# Shaping an antibody against a cro/C1-type helix-turn-helix protein

The binder covers a patch of short helices and loops, where leucines and exposed backbone lie among charged side chains. This surface belongs to an HTH cro/C1-type domain-containing protein from Noviherbaspirillum. All structures and binding changes here come from a computer model judging predicted interfaces, not from measurement.

Target: MTEVATFPNYDPNNLLNALIAHLGLSSDGALSRRLKIARDVLGAIRAGRIQVGGSMLLWIQEATGISVEELRRLMGDRRARYRLSVPVLIPRGAATN

Starting antibody Fv: VH: EVQLLESGGGLVQPGGSLRLSCAASGFTFSDYVMSWVRQAPGKGLEWVSAISPSGGSTYYADSVKGRFTISRDNSKNTLYLQMNSLRAEDTAVYYCAKVYYSRLYWGQGTLVTVSS VL: DIQMTQSPSSLSASVGDRVTITCRASQSIDRAVNWYQQKPGKAPKLLIYAASNLQSGVPSRFSGSGSGTDFTLTISSLQPEDFATYYCQQSFTKYPYTFGQGTKVEIK

In silico complex, binder last:
Amino acid sequence: MTEVATFPNYDPNNLLNALIAHLGLSSDGALSRRLKIARDVLGAIRAGRIQVGGSMLLWIQEATGISVEELRRLMGDRRARYRLSVPVLIPRGAATN
Amino acid sequence: EVQLLESGGGLVQPGGSLRLSCAASGFTFSDYVMSWVRQAPGKGLEWVSAISPSGGSTYYADSVKGRFTISRDNSKNTLYLQMNSLRAEDTAVYYCAKVYYSRLYWGQGTLVTVSS
Amino acid sequence: DIQMTQSPSSLSASVGDRVTITCRASQSIDRAVNWYQQKPGKAPKLLIYAASNLQSGVPSRFSGSGSGTDFTLTISSLQPEDFATYYCQQSFTKYPYTFGQGTKVEIK
Repeated sequence: MTEVATFPNYDPNNLLNALIAHLGLSSDGALSRRLKIARDVLGAIRAGRIQVGGSMLLWIQEATGISVEELRRLMGDRRARYRLSVPVLIPRGAATN
Repeated sequence: EVQLLESGGGLVQPGGSLRLSCAASGFTFSDYVMSWVRQAPGKGLEWVSAISPSGGSTYYADSVKGRFTISRDNSKNTLYLQMNSLRAEDTAVYYCAKVYYSRLYWGQGTLVTVSS
Repeated sequence: DIQMTQSPSSLSASVGDRVTITCRASQSIDRAVNWYQQKPGKAPKLLIYAASNLQSGVPSRFSGSGSGTDFTLTISSLQPEDFATYYCQQSFTKYPYTFGQGTKVEIK
């Protein structure tokens, strides 16, 4: 697999934030209880220290009814793609486009 | 277009059995959690059962546990509910539902009547 | 299990009236509430998710509000097609899904 840090579109915060919003939750703590995923694990995902792997995606699908395809799309994980659209190369701290 | 079409309802005596089916189309059936929810005549909604996309995990309300079995055949895009040891209180319209963010998208329902 | 208590159980209203239905959860559930409309002989239809988000295709006269334990569905100007039974559903926990007992909106 290619490195997660080298995928310009990969951002698991989009997945976690979408889950919070669509499920009507208020915090990562509430999401932790809803998904039965430890708060420290959610924090590590947000920090980029661990990846959202296939087994976690299947667990989230079971808990929420959201397909793995949609979960991957939300976080930008395009495992079959050769390249993602480069307009996603957003500079840190600045919008150049 | 997403469609869920239930069948297999009917009149049955107490202690009898029925198998309900739900034919799914318009979405990738094998990607979604599916659920059964029932409604007794003139009453509210009661969740009955759910099944993971692969069929590997199943969940039941206490009122039906041990008597009802949820299953799915992903090659036929079909959800099933096997109902054994039926009781009068199982009389209801049974709805098949697709689950999305814990929201339910419902079929049209099939009536099960359990009476002597 | 999280119990959901709706009130009133029924109400009579005229076309054009503002209608308010409430739902109370037995514990704090953030905004994890869905609302469904069910017409006689028909399946329930999703109206509102996450307390206040309107499902696609639902008229803007429907709105939802609330967080914590107290939630409200409002129909700003009741139409003839809105005479139905309305259910809240908690989505805060996995299973069982639990529903309010329903609120029947009838013609005055």

Numbering runs sequentially along each chain. Binder residues are marked VH or VL, and unmarked residues are the target's. The starting design is the first lead.

## Round 1

Q: VH valine 33 to histidine, VH tyrosine 100 to glutamine and VL lysine 94 to tyrosine replace packing against Glu62 and Gly65, a hydrogen bond to Glu70 and a salt bridge to Glu62, respectively. Do they enhance binding?

A: No, they reduce predicted binding. VH His33 and VL Tyr94 reach Glu62's backbone, but probably cannot repay the lost salt bridge and Glu70 bond.

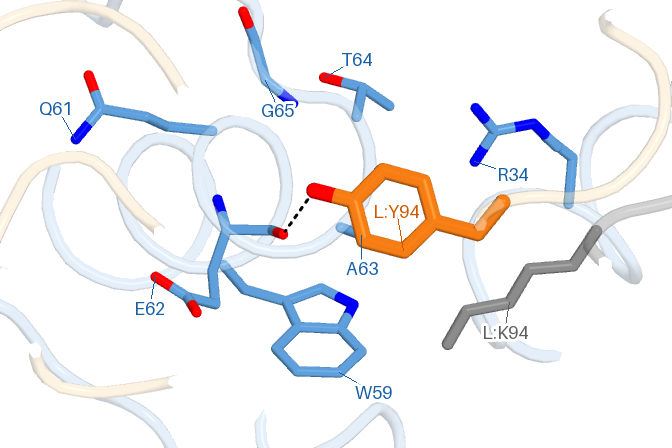
VL lysine 94 to tyrosine near Arg34, Glu62 and Ala63, with the old side chain gray, the new orange and the target blue. These views use one predicted model apiece and draw its polar contacts as dashes; only those that persist from model to model count as bonds in the text.

## Round 2

Q: VH tyrosine 101 to arginine removes a ring nestled against Leu19, His22, Leu23 and Ile66. VL serine 91 to arginine and tyrosine 95 to isoleucine alter a backbone bond to Arg34 and a faint Glu62 contact. Does affinity fall?

A: Yes, predicted affinity falls sharply, and no reliable pose emerges. A charge may suit that largely hydrophobic patch poorly.

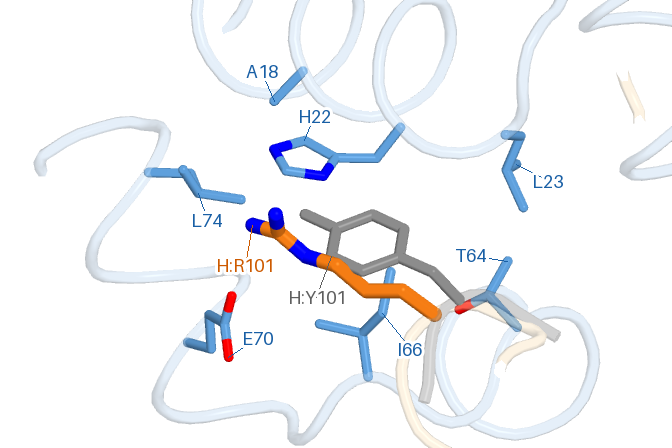
VH tyrosine 101 to arginine near His22, Leu23 and Ile66, overlaid on the earlier pose.

## Round 3

Q: VL aspartate 30 to leucine replaces hydrogen bonds to Ser26. VH valine 99 to tyrosine and VL alanine 50 to tyrosine enlarge residues grazing Thr64–Gly65 and Ala21–Gly24. Does binding drop?

A: Yes, it drops steeply in the model, leaving the pose uncertain. Leucine's side chain cannot hydrogen-bond, and the rings may crowd the interface.

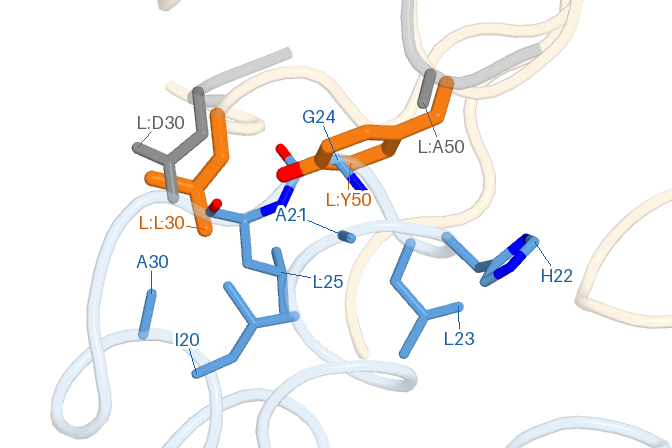
VL aspartate 30 to leucine and alanine 50 to tyrosine beside Ala21–Leu25, overlaid on the earlier pose.

## Round 4

Q: VH serine 102 bonds to Arg34 and Thr64, VH arginine 103 bonds to His22, and VL threonine 93 brushes Arg34. How does mutating them to asparagine, serine and aspartate, respectively, change binding?

A: It greatly erodes predicted binding. No placement is convincing, but serine is plausibly too short to reach His22.

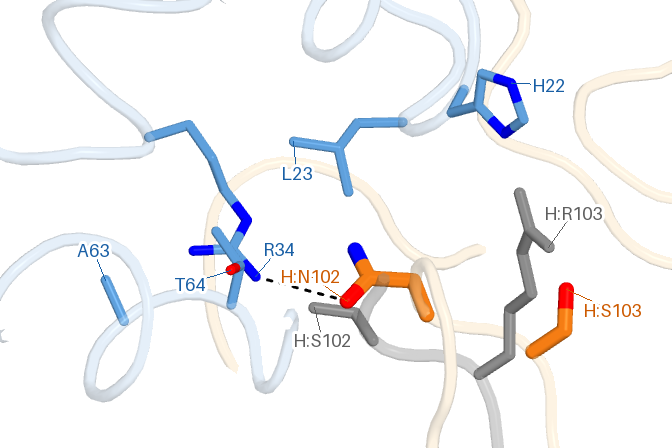
VH serine 102 to asparagine and arginine 103 to serine near His22, Arg34 and Thr64.

## Round 5

Q: VH tyrosine 59 to valine and tyrosine 100 to isoleucine replace hydrogen-bond partners of Glu62 and Glu70. Do they enhance binding?

A: No, computed binding is far weaker, with no dependable pose. Neither new side chain can hydrogen-bond to a glutamate, a likely cost.

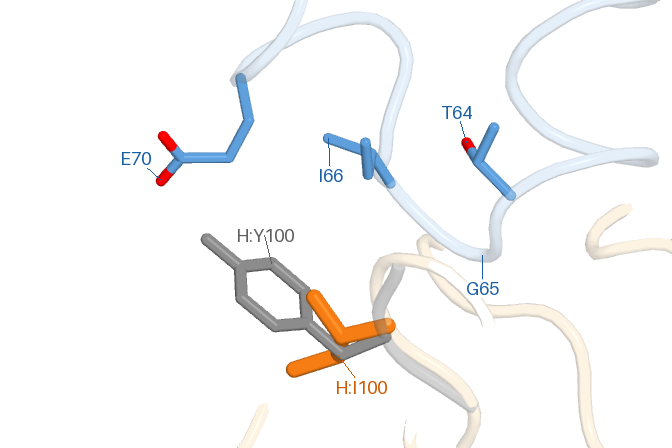
VH tyrosine 100 to isoleucine near Ile66 and Glu70.

## Round 6

Q: VL phenylalanine 92 rests on Leu25 and bonds through its backbone to Arg34, while VL threonine 93 and tyrosine 95 skim Arg34 and Glu62. Does mutating them to tyrosine, proline and histidine, respectively, reduce affinity?

A: Yes, it reduces predicted affinity. VL Tyr92 keeps both interactions and VL His95 makes no stable contact, which explains little. Proline may constrain the loop.

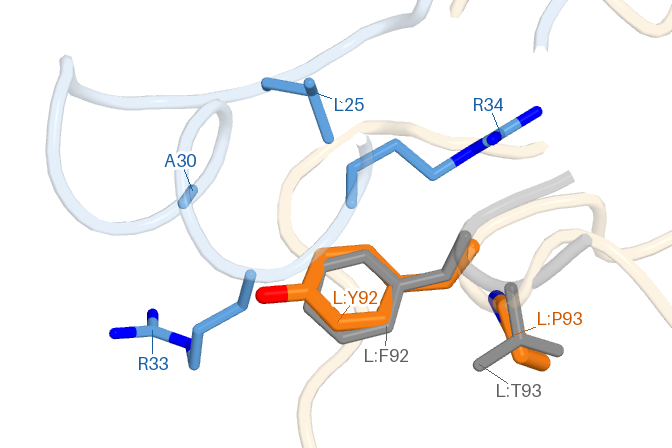
VL phenylalanine 92 to tyrosine and threonine 93 to proline near Leu25, Arg33 and Arg34.

## Round 7

Q: VH valine 99 to arginine replaces a light touch on Thr64 and Gly65, and VL serine 91 to leucine alters a residue whose backbone bonds to Arg34. Does binding drop?

A: No, predicted binding climbs, and this becomes the current lead. VH Arg99 sits near the like-charged Arg34 and VL Leu91 only grazes Leu23, so neither obviously helps. However, the pose shifts, letting VH Ser52 and Ser54 hydrogen-bond to Glu62, which may explain the gain.

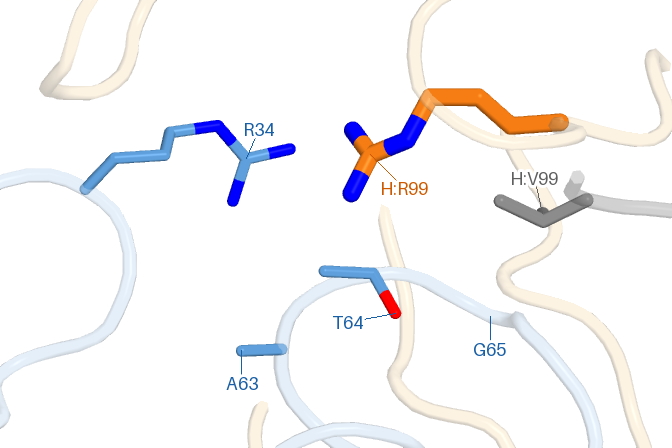
VH valine 99 to arginine near Arg34, Ala63 and Thr64.

## Round 8

Q: VH aspartate 31 lies against Ser67, and VH serine 52 presses on and bonds to Glu62. How do aspartate 31 to arginine and serine 52 to threonine change binding?

A: They erode modelled binding, although VH Arg31 gains a salt bridge to Glu69. VH Thr52 keeps its bond but loses the packing, perhaps because its branch fits less well.

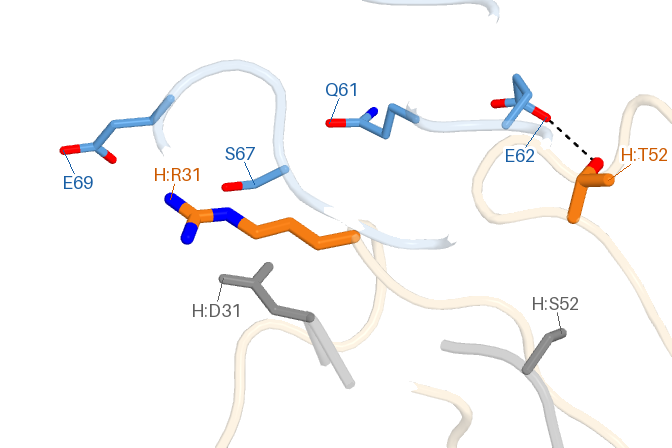
VH aspartate 31 to arginine and serine 52 to threonine near Glu62, Ser67 and Glu69.

## Round 9

Q: VH tyrosine 101 to leucine changes the ring on Leu19, His22, Leu23 and Ile66, and VL phenylalanine 92 to tryptophan changes the one on Leu25. Do they enhance binding?

A: No, predicted binding is much weaker and the pose unresolved. Hydrophobicity alone may not suffice: leucine could underfill its site, or tryptophan overfill its own.

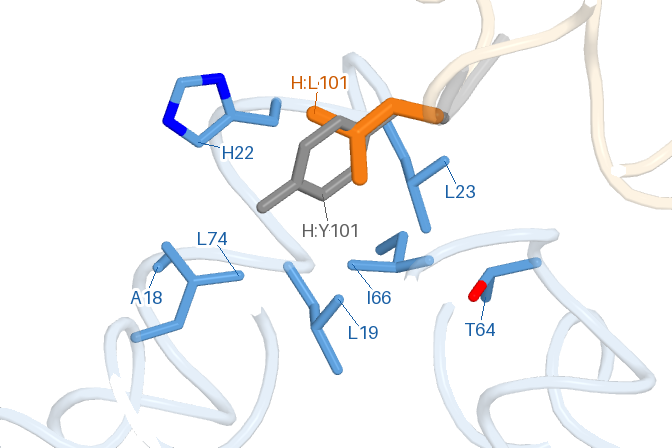
VH tyrosine 101 to leucine among Leu19, His22, Leu23 and Ile66.

## Round 10

Q: VH tyrosine 32 to serine and VL leucine 91 to threonine replace marginal contacts with Gly65 and Leu23. VL lysine 94 to methionine changes a residue that now has no steady partner. Does affinity fall?

A: No, predicted affinity rises, and all three mutations enter the current lead. VL Thr91 restores the backbone bond to Arg34, VL Met94 leans on Arg34 and Ala63, and VH Tyr101 regains a backbone bond to Thr64. Removing a positive charge near Arg34 may help.

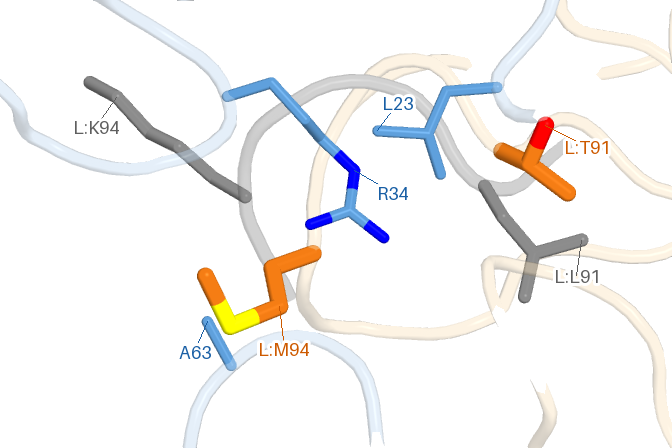
VL lysine 94 to methionine and leucine 91 to threonine near Leu23, Arg34 and Ala63, with the old binder overlaid on the new pose.

## Round 11

Q: VH serine 32, skimming Gly65, returns to tyrosine. VH tyrosine 100 to phenylalanine alters a contact with Ile66 and Glu70, and VL arginine 31 to glutamine one with Gly24. Does binding drop?

A: Yes, the model shows a large drop. The Gly65, Gly24 and Ile66 contacts survive, but VH Phe100 loses Glu70, making the missing hydroxyl the main suspect.

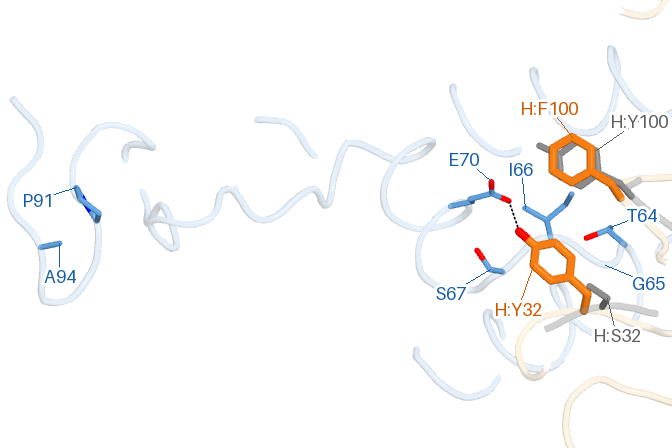
VH tyrosine 100 to phenylalanine and serine 32 to tyrosine near Gly65, Ile66 and Glu70.

## Round 12

Q: VL aspartate 30 to lysine replaces the partner of Leu25 and Ser26. VH serine 32 to alanine and VL threonine 93 to tyrosine alter slight contacts with Gly65 and Arg34. How does binding change?

A: Predicted binding erodes badly, with no trustworthy pose. As in round 3, losing aspartate's hydrogen bonds to Ser26 may be responsible.

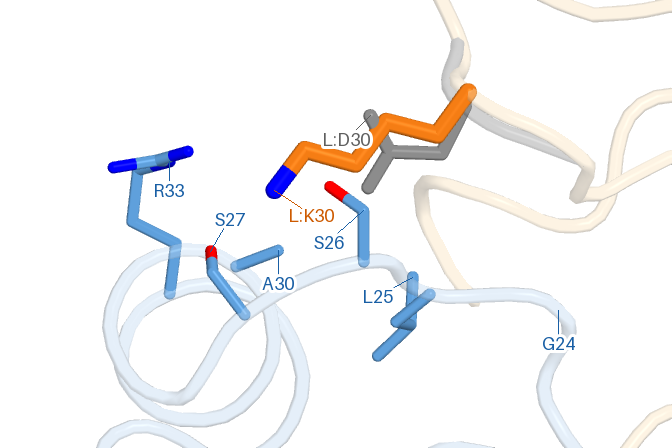
VL aspartate 30 to lysine near Leu25, Ser26 and Arg33, overlaid on the earlier pose.

## Round 13

Q: VH aspartate 31 to serine, VL phenylalanine 92 to tyrosine and VL methionine 94 to threonine change residues resting on Ser67, on Leu25, and on Arg34 and Ala63, respectively. Do they enhance binding?

A: Yes, they enhance predicted binding and join the current lead. VH Ser31 adds contact with Gln61, while VL Tyr92 and Thr94 hydrogen-bond to Arg33 and Arg34. Neutral hydroxyls seem to suit these arginines, though no mutation can be credited alone.

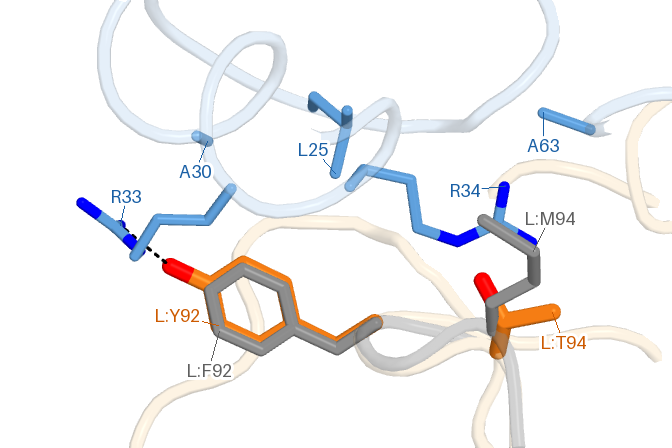
VL phenylalanine 92 to tyrosine and methionine 94 to threonine near Leu25, Arg33 and Arg34.

## Round 14

Q: VH serine 30 brushes Gln61, serine 31 touches Gln61 and Ser67, and serine 54 bonds twice to Glu62. Does mutating them to phenylalanine, asparagine and arginine, respectively, reduce affinity?

A: Yes, it reduces computed affinity. VH Phe30 finds no lasting partner, VH Asn31 loses Gln61, and VH Arg54 loses the side-chain bond to Glu62 without forming a salt bridge. Small residues apparently fit better here.

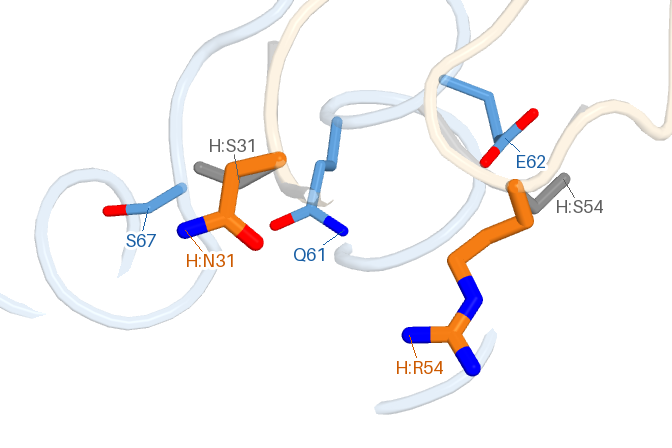
VH serine 31 to asparagine and serine 54 to arginine near Gln61, Glu62 and Ser67.

## Round 15

Q: VL tyrosine 92 to phenylalanine and threonine 94 to glutamine replace the groups bonded to Arg33 and Arg34. Does binding drop?

A: No, predicted binding holds about steady, and the current lead stays. VL Gln94 still bonds to Arg34, and VL Phe92 keeps Leu25 but loses Arg33, suggesting that bond matters little.

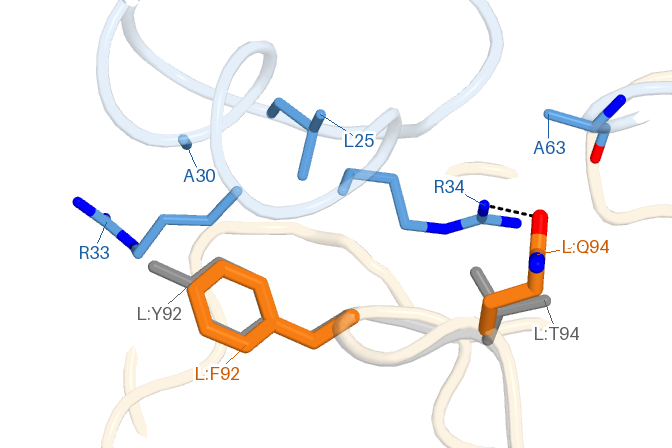
VL tyrosine 92 to phenylalanine and threonine 94 to glutamine near Leu25, Arg33 and Arg34.

## What the target favors

The best design comes from round 13 and is predicted to bind far better than the start, with a confidently modelled interface. It carries VH Ser31, Ser32 and Arg99, and VL Thr91, Tyr92 and Thr94.

Final design: VH: EVQLLESGGGLVQPGGSLRLSCAASGFTFSSSVMSWVRQAPGKGLEWVSAISPSGGSTYYADSVKGRFTISRDNSKNTLYLQMNSLRAEDTAVYYCAKRYYSRLYWGQGTLVTVSS VL: DIQMTQSPSSLSASVGDRVTITCRASQSIDRAVNWYQQKPGKAPKLLIYAASNLQSGVPSRFSGSGSGTDFTLTISSLQPEDFATYYCQQTYTTYPYTFGQGTKVEIK

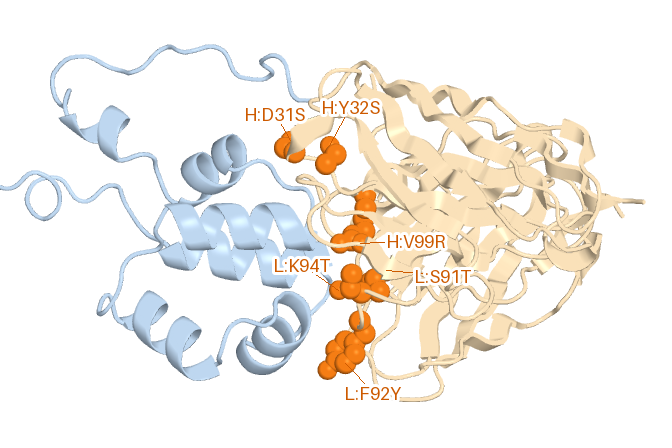
The final complex, with the target pale blue, the binder pale orange and side chains that differ from the start as orange spheres.

Mutations always come in groups, so single-position preferences are inferences. The predictions favor keeping VH Tyr101 on the patch around Leu23, VH Tyr100's hydroxyl at Glu70, VH Arg103 at His22 and VL Asp30 at Ser26. They also favor small serines at VH 31, 52 and 54 facing Gln61 and Glu62, phenylalanine or tyrosine at VL 92 on Leu25, and neutral polar residues at VL 91 and 94 beside Arg34. VH Arg99, which bonds to Ala63's backbone, is tolerated despite the nearby positive charge.

The predictions disfavor stripping hydrogen-bonding groups from VH 100 or VL 30, replacing the VH 101 ring, and enlarging those serines, even to offer a glutamate an opposite charge.